The target is a Tim44-like domain-containing protein from Halobacteroidaceae.

Target sequence: MGKENDLDKIAQTVNIWCKSLIQKDEANLKSIVNPYNFRDKEIAYKNTKLIHQEDIQYTHTEYIEHVRLLWKKRKYLQTRTRDAVTYLMKEFAIYNATLQAKIKNKNDNSVIEYNDMDASFELLKIDNQWYLSGLTNIIRINN

Starting minibinder sequence: MSEEERRFLRRLLTEAVEREERRPAGDGSPQERMRRLAYLAALHRRYRRVVRGSGDAEALLARAAEVLERMQQ

The predicted pose of the binder on its target:
């Protein structure tokens, strides 16, 4: 019973992240991001070659600022997870899922679709509430 | 999915599984353990989805699953 409640809360936290990006809902985003820090890691491969890698440890405020900057240049038309598996431990959890996004570039109105990213959301339980503390997102671009 | 891509993923997963199999229980900070689990879970998930059925592939997936289960302890 408690495990199922944690699993539901974890999934809900990730869903709030997805909805917040689409809706540009800063207040909602702030409410579910770890109050101390957020690790944001991105790895991109093109045909098995590493073309981009970034691993940034943000403070809470820095991560929110980062998302604000993203919203200035992008509109998130769709963001969702599919086929999630949750690894639940005493101190943390990993929500591993397929991440899908449709993103419009505000400068030229082009749209990019990411249908099959491998995402691992990192979560911490603080005062009986689950917060996002990081994301590892692996993007594969095929010709 | 090219055969080259499958071999690449198999190599990455094998290396990660072997590394974690040798690691002492409870090694590392919570953040380090979280990062290792996040990475292994992503590789295991991807390989499971692209593998072509074989005994060797199934054995690797089973080893990875066992490591993932142990890391949840």
């Amino acid at each position: 019973m408690g495990k199922e409640n944690d699993l539901d809360k974890i999934a809900q936290t990730v869903n709030i992240w997805c909805k917040s990006l689409i809706q540009k809902d800063e207040a909602n985003l702030k409410s579910i991001v770890n109050p101390y820090n957020f690790r944001d890691k991105e790895i991109a491969y093109k045909n098995t070659k590493l073309i981009h890698q970034e691993d940034i440890q943000y403070t809470h405020t820095e991560y929110i600022e980062h998302v604000r900057l993203l919203w200035k240049k992008r509109k998130y038309l769709q963001t969702r997870t599919r086929d999630a598996v949750t690894y639940l431990m005493k101190e943390f959890a990993i929500y591993n899922a397929t991440l899908q996004a449709k993103i419009k570039n505000k400068n030229d109105n082009s749209v990019i679709e990411y249908n099959d990213m491998d995402a691992s959301f990192e979560l911490l339980k603080i005062d009986n509430q689950w917060y996002l503390s990081g994301l590892t997102n692996i993007i594969r671009i095929n010709n | 999915m090219s055969e080259e891509e499958r071999r690449f993923l198999r190599r990455l997963l094998t290396e990660a599984v072997e590394r974690e199999e040798r690691r002492p229980a409870g090694d590392g900070s919570p953040q380090e353990r979280m990062r290792r689990l996040a990475y292994l879970a992503a590789l295991h998930r991807r390989y499971r989805r692209v593998v072509r059925g074989s005994g060797d592939a199934e054995a690797l997936l089973a080893r990875a699953a066992e490591v993932l289960e142990r890391m949840q302890q």

Nothing here was measured: all structures and effects on binding are computed predictions.

The first design changes the binder's Leu37 to Ile, Ala42 to Arg and Arg49 to Asp, all in helix 2. On the target, Leu37 rests against Tyr87, Met89, Phe92 and Ile94, Ala42 touches Ile138, and Arg49 pairs with Asp116. Predicted affinity decreases, so the starting sequence remains the baseline. Arg42 hydrogen-bonds to the target's Ser120, but Ile37 keeps only Tyr87 and Met89, and Asp49 has no steady partner. Replacing a salt bridge with like charges may contribute.

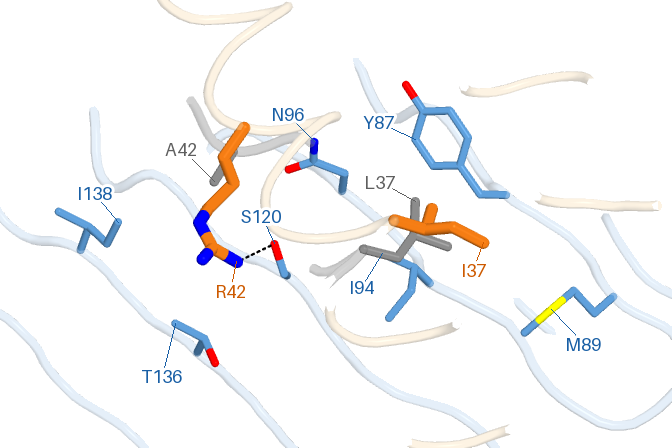
Leu37 to Ile and Ala42 to Arg near Tyr87, Met89 and Ser120, with old side chains gray, new ones orange and target residues blue. In every panel, a dashed line is a polar contact in that particular model; only those that persist from model to model count as bonds in the text.

Next come Ala42 to Val, Arg46 to Asp and Arg49 to Lys. Ala42 touches the target's Ile138, both arginines pair with its Asp116, and Arg46 also reaches Asp118. Predicted affinity decreases sharply, and no reliable binding position emerges. An aspartate facing two target aspartates is a likely problem, though the changes cannot be separated.

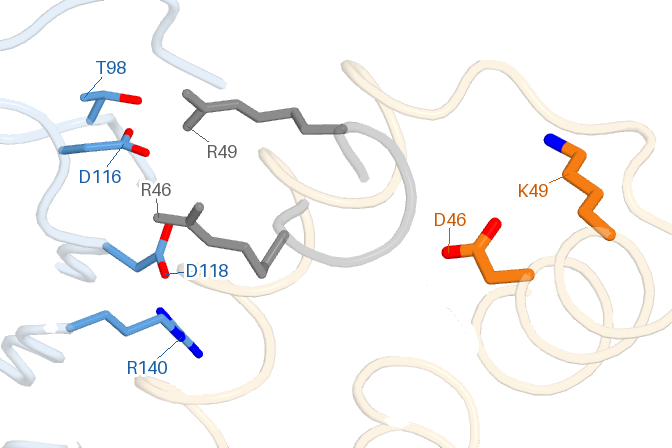
Arg46 to Asp and Arg49 to Lys, overlaid on the earlier pose near the target's Asp116 and Asp118.

Another design combines Leu9 to Phe, Arg35 to Ile and Ala38 to Leu. Leu9 grazes the target's Arg140, Arg35 lies against its Arg39, and Ala38's backbone hydrogen-bonds to its Ser120. There is a large decrease in predicted affinity, with the binder's placement uncertain. Leucine may be too bulky where the helix approaches the target so closely.

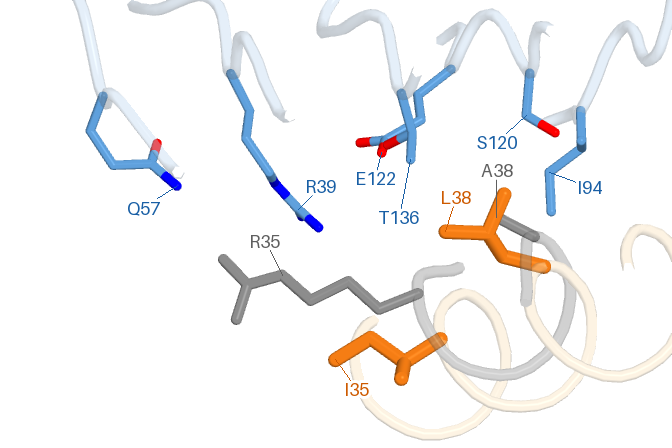
Ala38 to Leu and Arg35 to Ile, with the target's Arg39, Ile94 and Ser120.

Met34 to Thr alters a side chain lying across the target's Phe92, Glu122 and Leu124. Predicted affinity decreases steeply, and the complex has no dependable structure. Short, branched threonine probably cannot cover the surface that flexible methionine reaches.

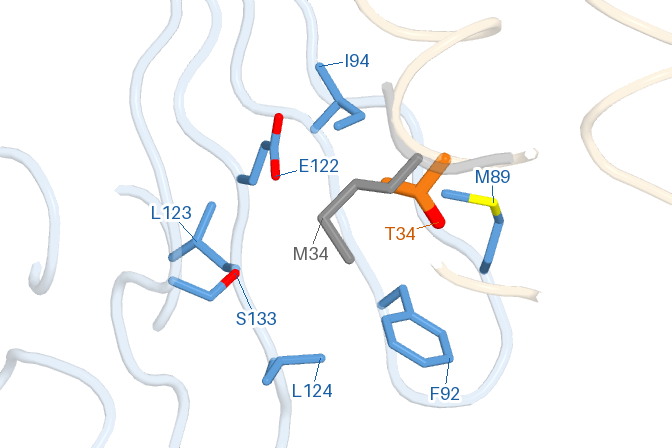
Met34 to Thr beside the target's Phe92, Glu122 and Leu124.

Arg35 to Lys replaces a residue that touches the target's Arg39 despite their shared charge. Predicted affinity decreases. Lys35 pairs with the target's Glu122 and meets Phe92 and Ile94, but the binder's Arg33, Leu37 and Arg45 each lose a contact. Those losses may outweigh the new salt bridge.

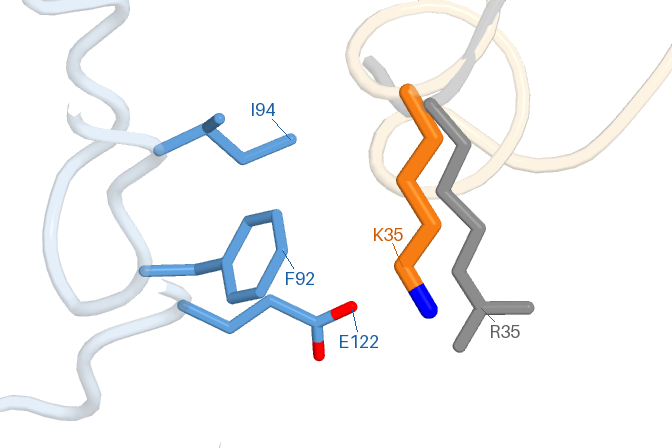
Arg35 to Lys, with the old binder overlaid on the new pose, near the target's Phe92, Ile94 and Glu122.

Met34 to Val, Ala38 to Ile and Ala41 to Leu come together. On the target, Met34 covers Phe92, Ala38 bonds through its backbone to Ser120, and Ala41 sits against Tyr87 and Asn96. The decrease in predicted affinity is large, and the binding position is unresolved. Shortening the methionine and enlarging two close-set alanines could each spoil the fit.

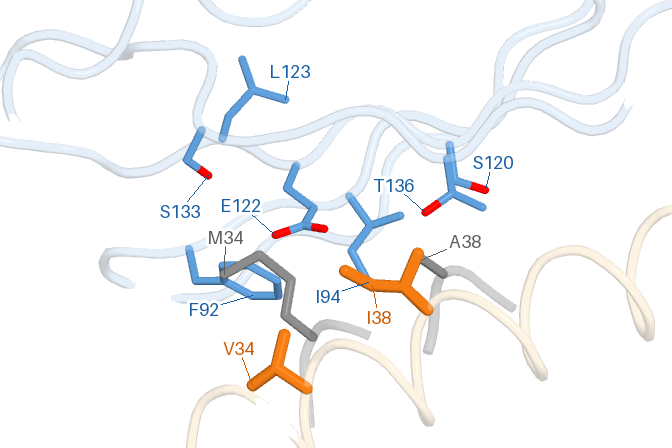
Ala38 to Ile and Met34 to Val near the target's Phe92, Ile94 and Ser120.

The next design makes Arg45 to Gly, Leu68 to Tyr and Gln72 to Arg. Arg45 hydrogen-bonds to the target's Thr98 and the backbone of Arg82 and Asp83, while the other two, in helix 3, touch its Tyr87. Predicted affinity decreases, and no trustworthy pose is found. Glycine cannot supply those side-chain hydrogen bonds, which may be part of the cost.

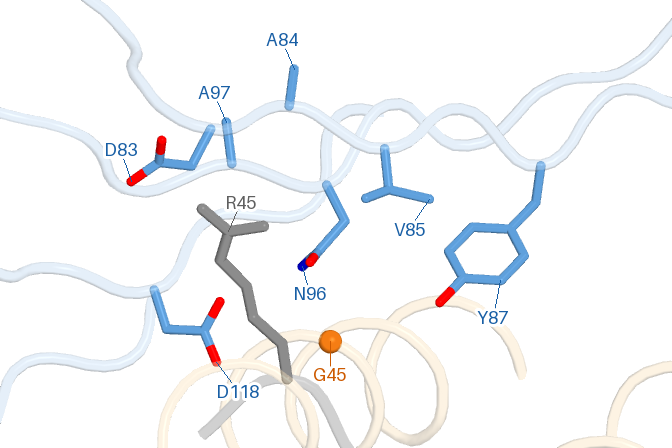
Arg45 to Gly beside the target's Asp83, Asn96 and Ala97.

Arg33 to Tyr, Leu37 to Asp and Leu68 to Asn follow. Arg33 forms a salt bridge with the target's Glu91, and both leucines lean on its Tyr87. Predicted affinity decreases greatly, leaving no credible pose. Putting charged and polar groups against a hydrophobic patch is probably costly, as may be losing the salt bridge.

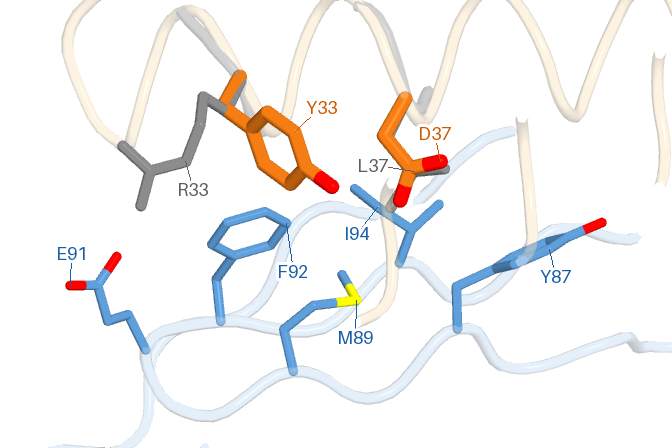
Leu37 to Asp and Arg33 to Tyr, overlaid on the earlier pose near the target's Tyr87, Glu91 and Phe92.

Arg46 to Lys changes the residue that pairs with the target's Asp116 and Asp118 and lies against Arg140. Predicted affinity decreases sharply, and the binder cannot be placed with confidence. Charge alone seems insufficient: arginine's broad guanidinium group offers more hydrogen bonds than lysine's amine.

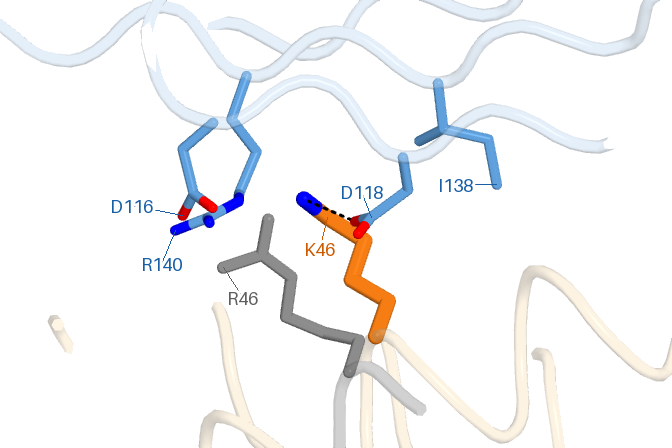
Arg46 to Lys among the target's Asp116, Asp118 and Arg140.

Ala42 to Arg is now made alone, replacing a methyl group that touches the target's Ile138. Predicted affinity increases greatly, and this becomes the baseline. Arg42 hydrogen-bonds to the target's Ser120 and lies against Thr136, apparently reaching surface that alanine cannot. The first design's decrease therefore probably came from its other changes.

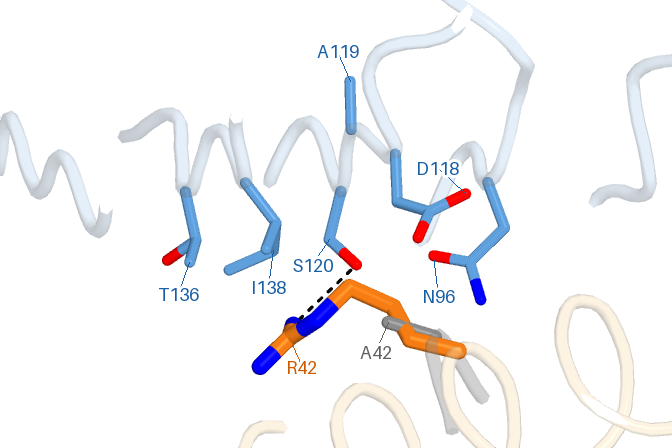
Ala42 to Arg near the target's Ser120, Thr136 and Ile138.

With Arg42 in place, Arg46 to Lys returns, again at a residue paired with the target's Asp116 and Asp118. Predicted affinity decreases. Lysine keeps both salt bridges, but it no longer rests on the target's Arg140, and the binder shifts. Arginine's shape again seems to matter.

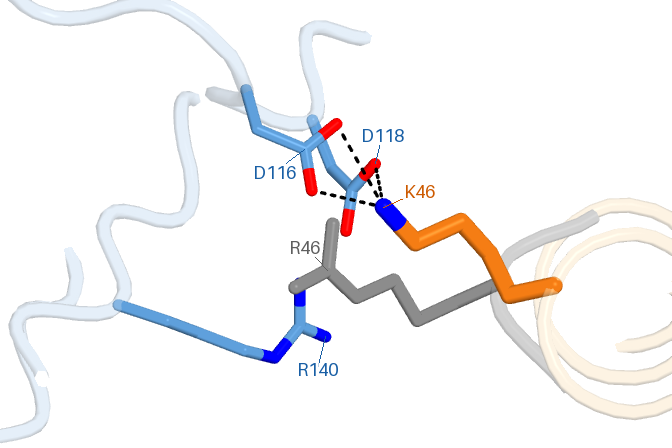
Arg46 to Lys with the target's Asp116, Asp118 and Arg140.

Ala41 to Gly removes a methyl group that touches the target's Tyr87. Predicted affinity increases, and the change joins the baseline. Gly41 only brushes the target, but the binder's Ala38 backbone and Arg45 gain contacts with the target's Asn96. The helix may be settling closer, offsetting glycine's usual cost to helix stability.

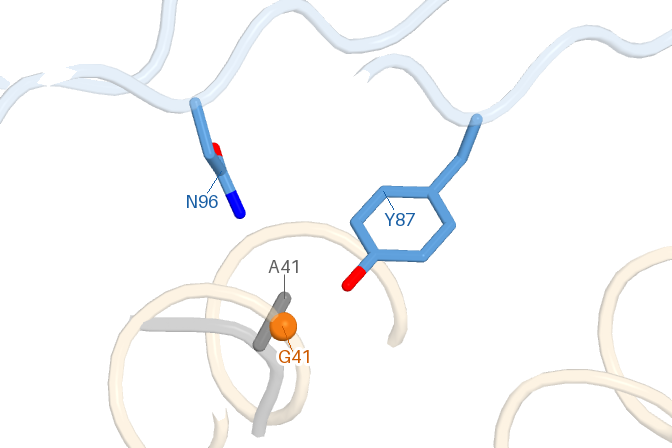
Ala41 to Gly beside the target's Tyr87 and Asn96.

Glu5 to Asp, Arg45 to Met and Leu68 to Phe span all three helices. On the target, Glu5 contacts Thr48 and Asn142, Arg45 bonds to Asp83, Ala97, Thr98 and Asp118, and Leu68 touches Tyr87. A large decrease in predicted affinity follows. Asp5 keeps only Asn142, Met45 has no stable contact, Phe68 scarcely reaches Tyr87, and the pose moves. Losing the hydrogen-bond donors at position 45 is a plausible cause.

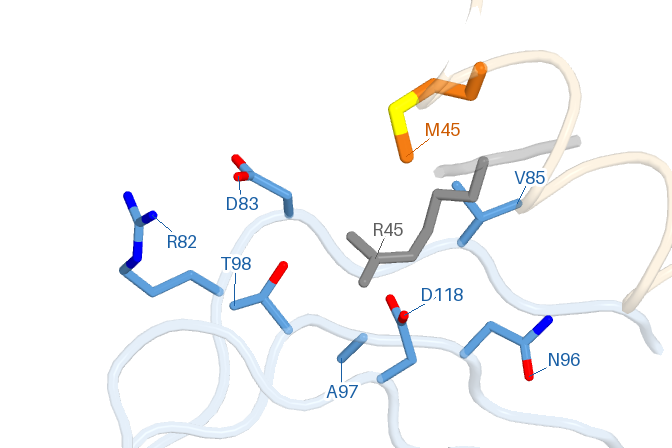
Arg45 to Met near the target's Asp83, Thr98 and Asp118.

Arg46 to Ala trims a side chain that now pairs with the target's Asp116 and lies against Arg140. Predicted affinity decreases. Ala46 just grazes the target's Asp118, suggesting that the salt bridge and packing were worth more than any relief from repulsion by Arg140.

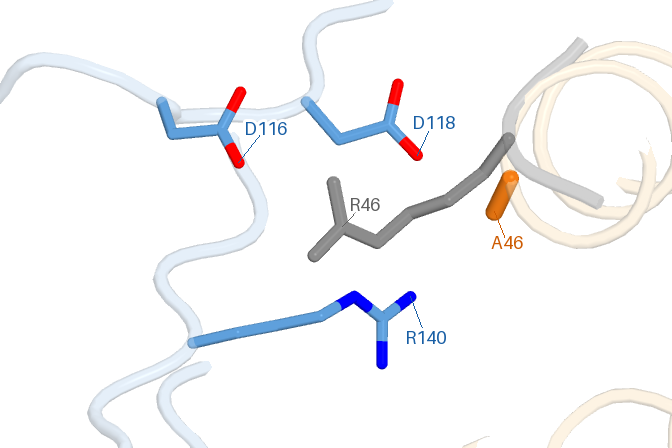
Arg46 to Ala with the target's Asp116, Asp118 and Arg140.

Ala38 to Trp changes a residue that touches the target's Ile94 and bonds through its backbone to Asn96. Predicted affinity decreases steeply, with no reliable pose. Together with the leucine and isoleucine designs, this suggests little spare room here.

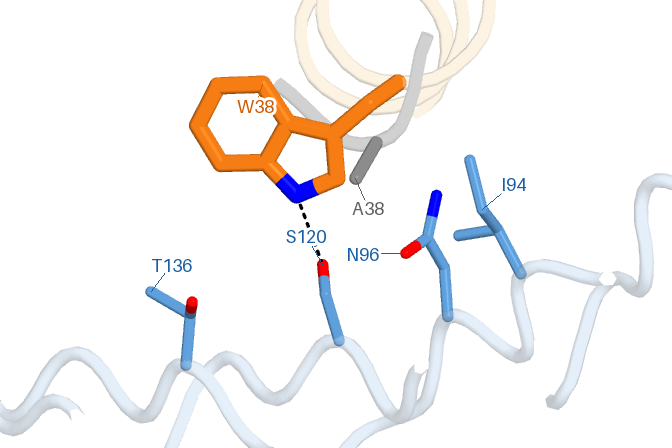
Ala38 to Trp near the target's Ile94, Asn96 and Ser120.

Leu12 to Arg, Arg42 to Gln and Arg52 to Pro are combined. Only Arg42 has steady target contacts, with Asp118 and Ser120. Predicted affinity is essentially unchanged, and the baseline stays. Gln42 keeps Asp118 but loses the Ser120 hydrogen bond, Arg12 gains one to the target's Tyr45, and Pro52, in a loop, remains unengaged. Gain and loss may cancel, or glutamine may be long enough to serve.

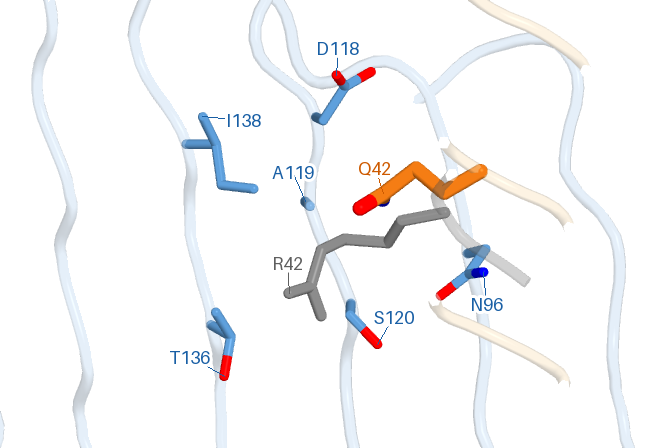
Arg42 to Gln near the target's Asp118 and Ser120.

Another design brings Leu12 to Gln, Leu37 to Ile and Arg45 to Lys. Leu12 has no steady partner, Leu37 touches the target's Tyr87 and Met89, and Arg45 bonds to its Asp83, Ala97, Thr98 and Asp118. Predicted affinity increases, and all three enter the baseline. Gln12 brushes the target's Tyr45, Ile37 keeps leucine's partners, and Lys45 still hydrogen-bonds to Asp83's backbone and Thr98. The binder's Arg46 regains a salt bridge with Asp118, which may help, but no single change can be credited.

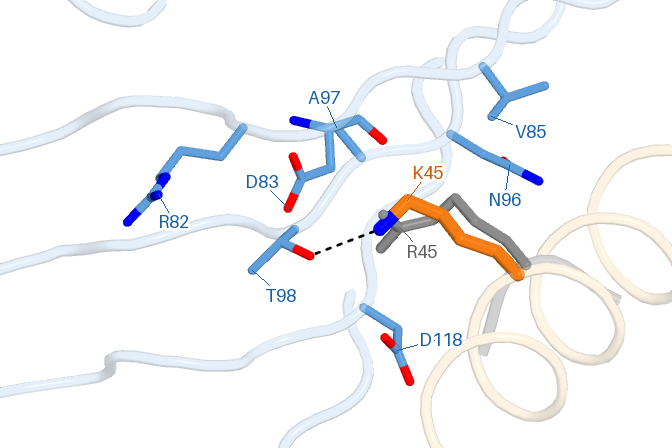
Arg45 to Lys near the target's Asp83, Thr98 and Asp118.

Lys45 to Arg reverses one of those changes, at the residue bonded to the target's Asp83 and Thr98. Predicted affinity holds about level, so Lys45 stays. Arginine keeps both bonds and adds a salt bridge to the target's Asp118, while helix 1 loses contacts with its Asn47 and Thr48. Either basic residue seems to serve, so the previous gain probably involves position 12 or 37.

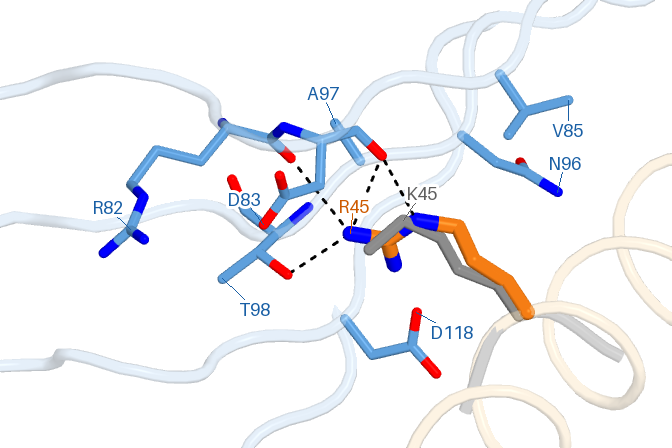
Lys45 to Arg near the target's Asp83, Thr98 and Asp118.

The best design carries Leu12 to Gln, Leu37 to Ile, Ala41 to Gly, Ala42 to Arg and Arg45 to Lys. Its interface is confidently modelled, and its predicted affinity is far above the starting design's.

Final sequence: MSEEERRFLRRQLTEAVEREERRPAGDGSPQERMRRIAYLGRLHKRYRRVVRGSGDAEALLARAAEVLERMQQ

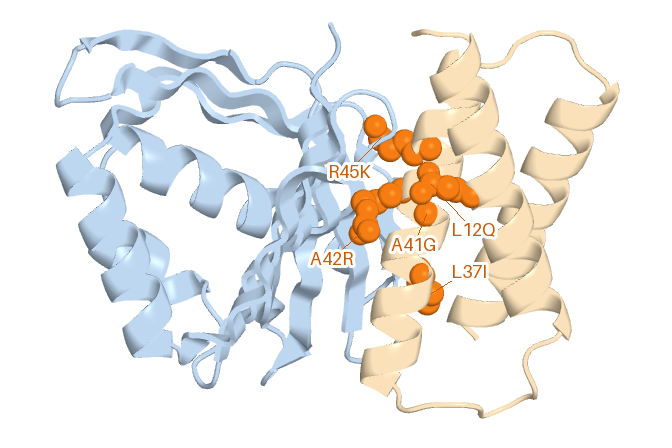
The final complex, with the target pale blue, the binder pale orange and changed side chains as orange spheres.

The predictions favor a binder whose helix 2 lies close along the target's strands. At one end, it needs hydrophobic side chains: methionine at 34 against the target's Phe92 and Ile94, and leucine or isoleucine at 37 against Tyr87 and Met89. In the middle, it needs small residues, alanine at 38 and glycine at 41, near the target's Asn96.

Beyond these, long, basic side chains are favored: arginine at 42 reaching the target's Ser120, lysine or arginine at 45 bonding to Asp83 and Thr98, and arginine at 46 facing Asp116 and Asp118. Arg49 adds a salt bridge, and helices 1 and 3 add flanking contacts with the target's Thr48 and Tyr87, though none of these is tested alone.

The clearest things to avoid are bulk at 38, a short branched residue at 34, lysine at 35 and replacing Arg46. Designs with aspartate at 37, 46 or 49, or without a basic residue at 45, also have lower predicted affinity, although each carries other changes too.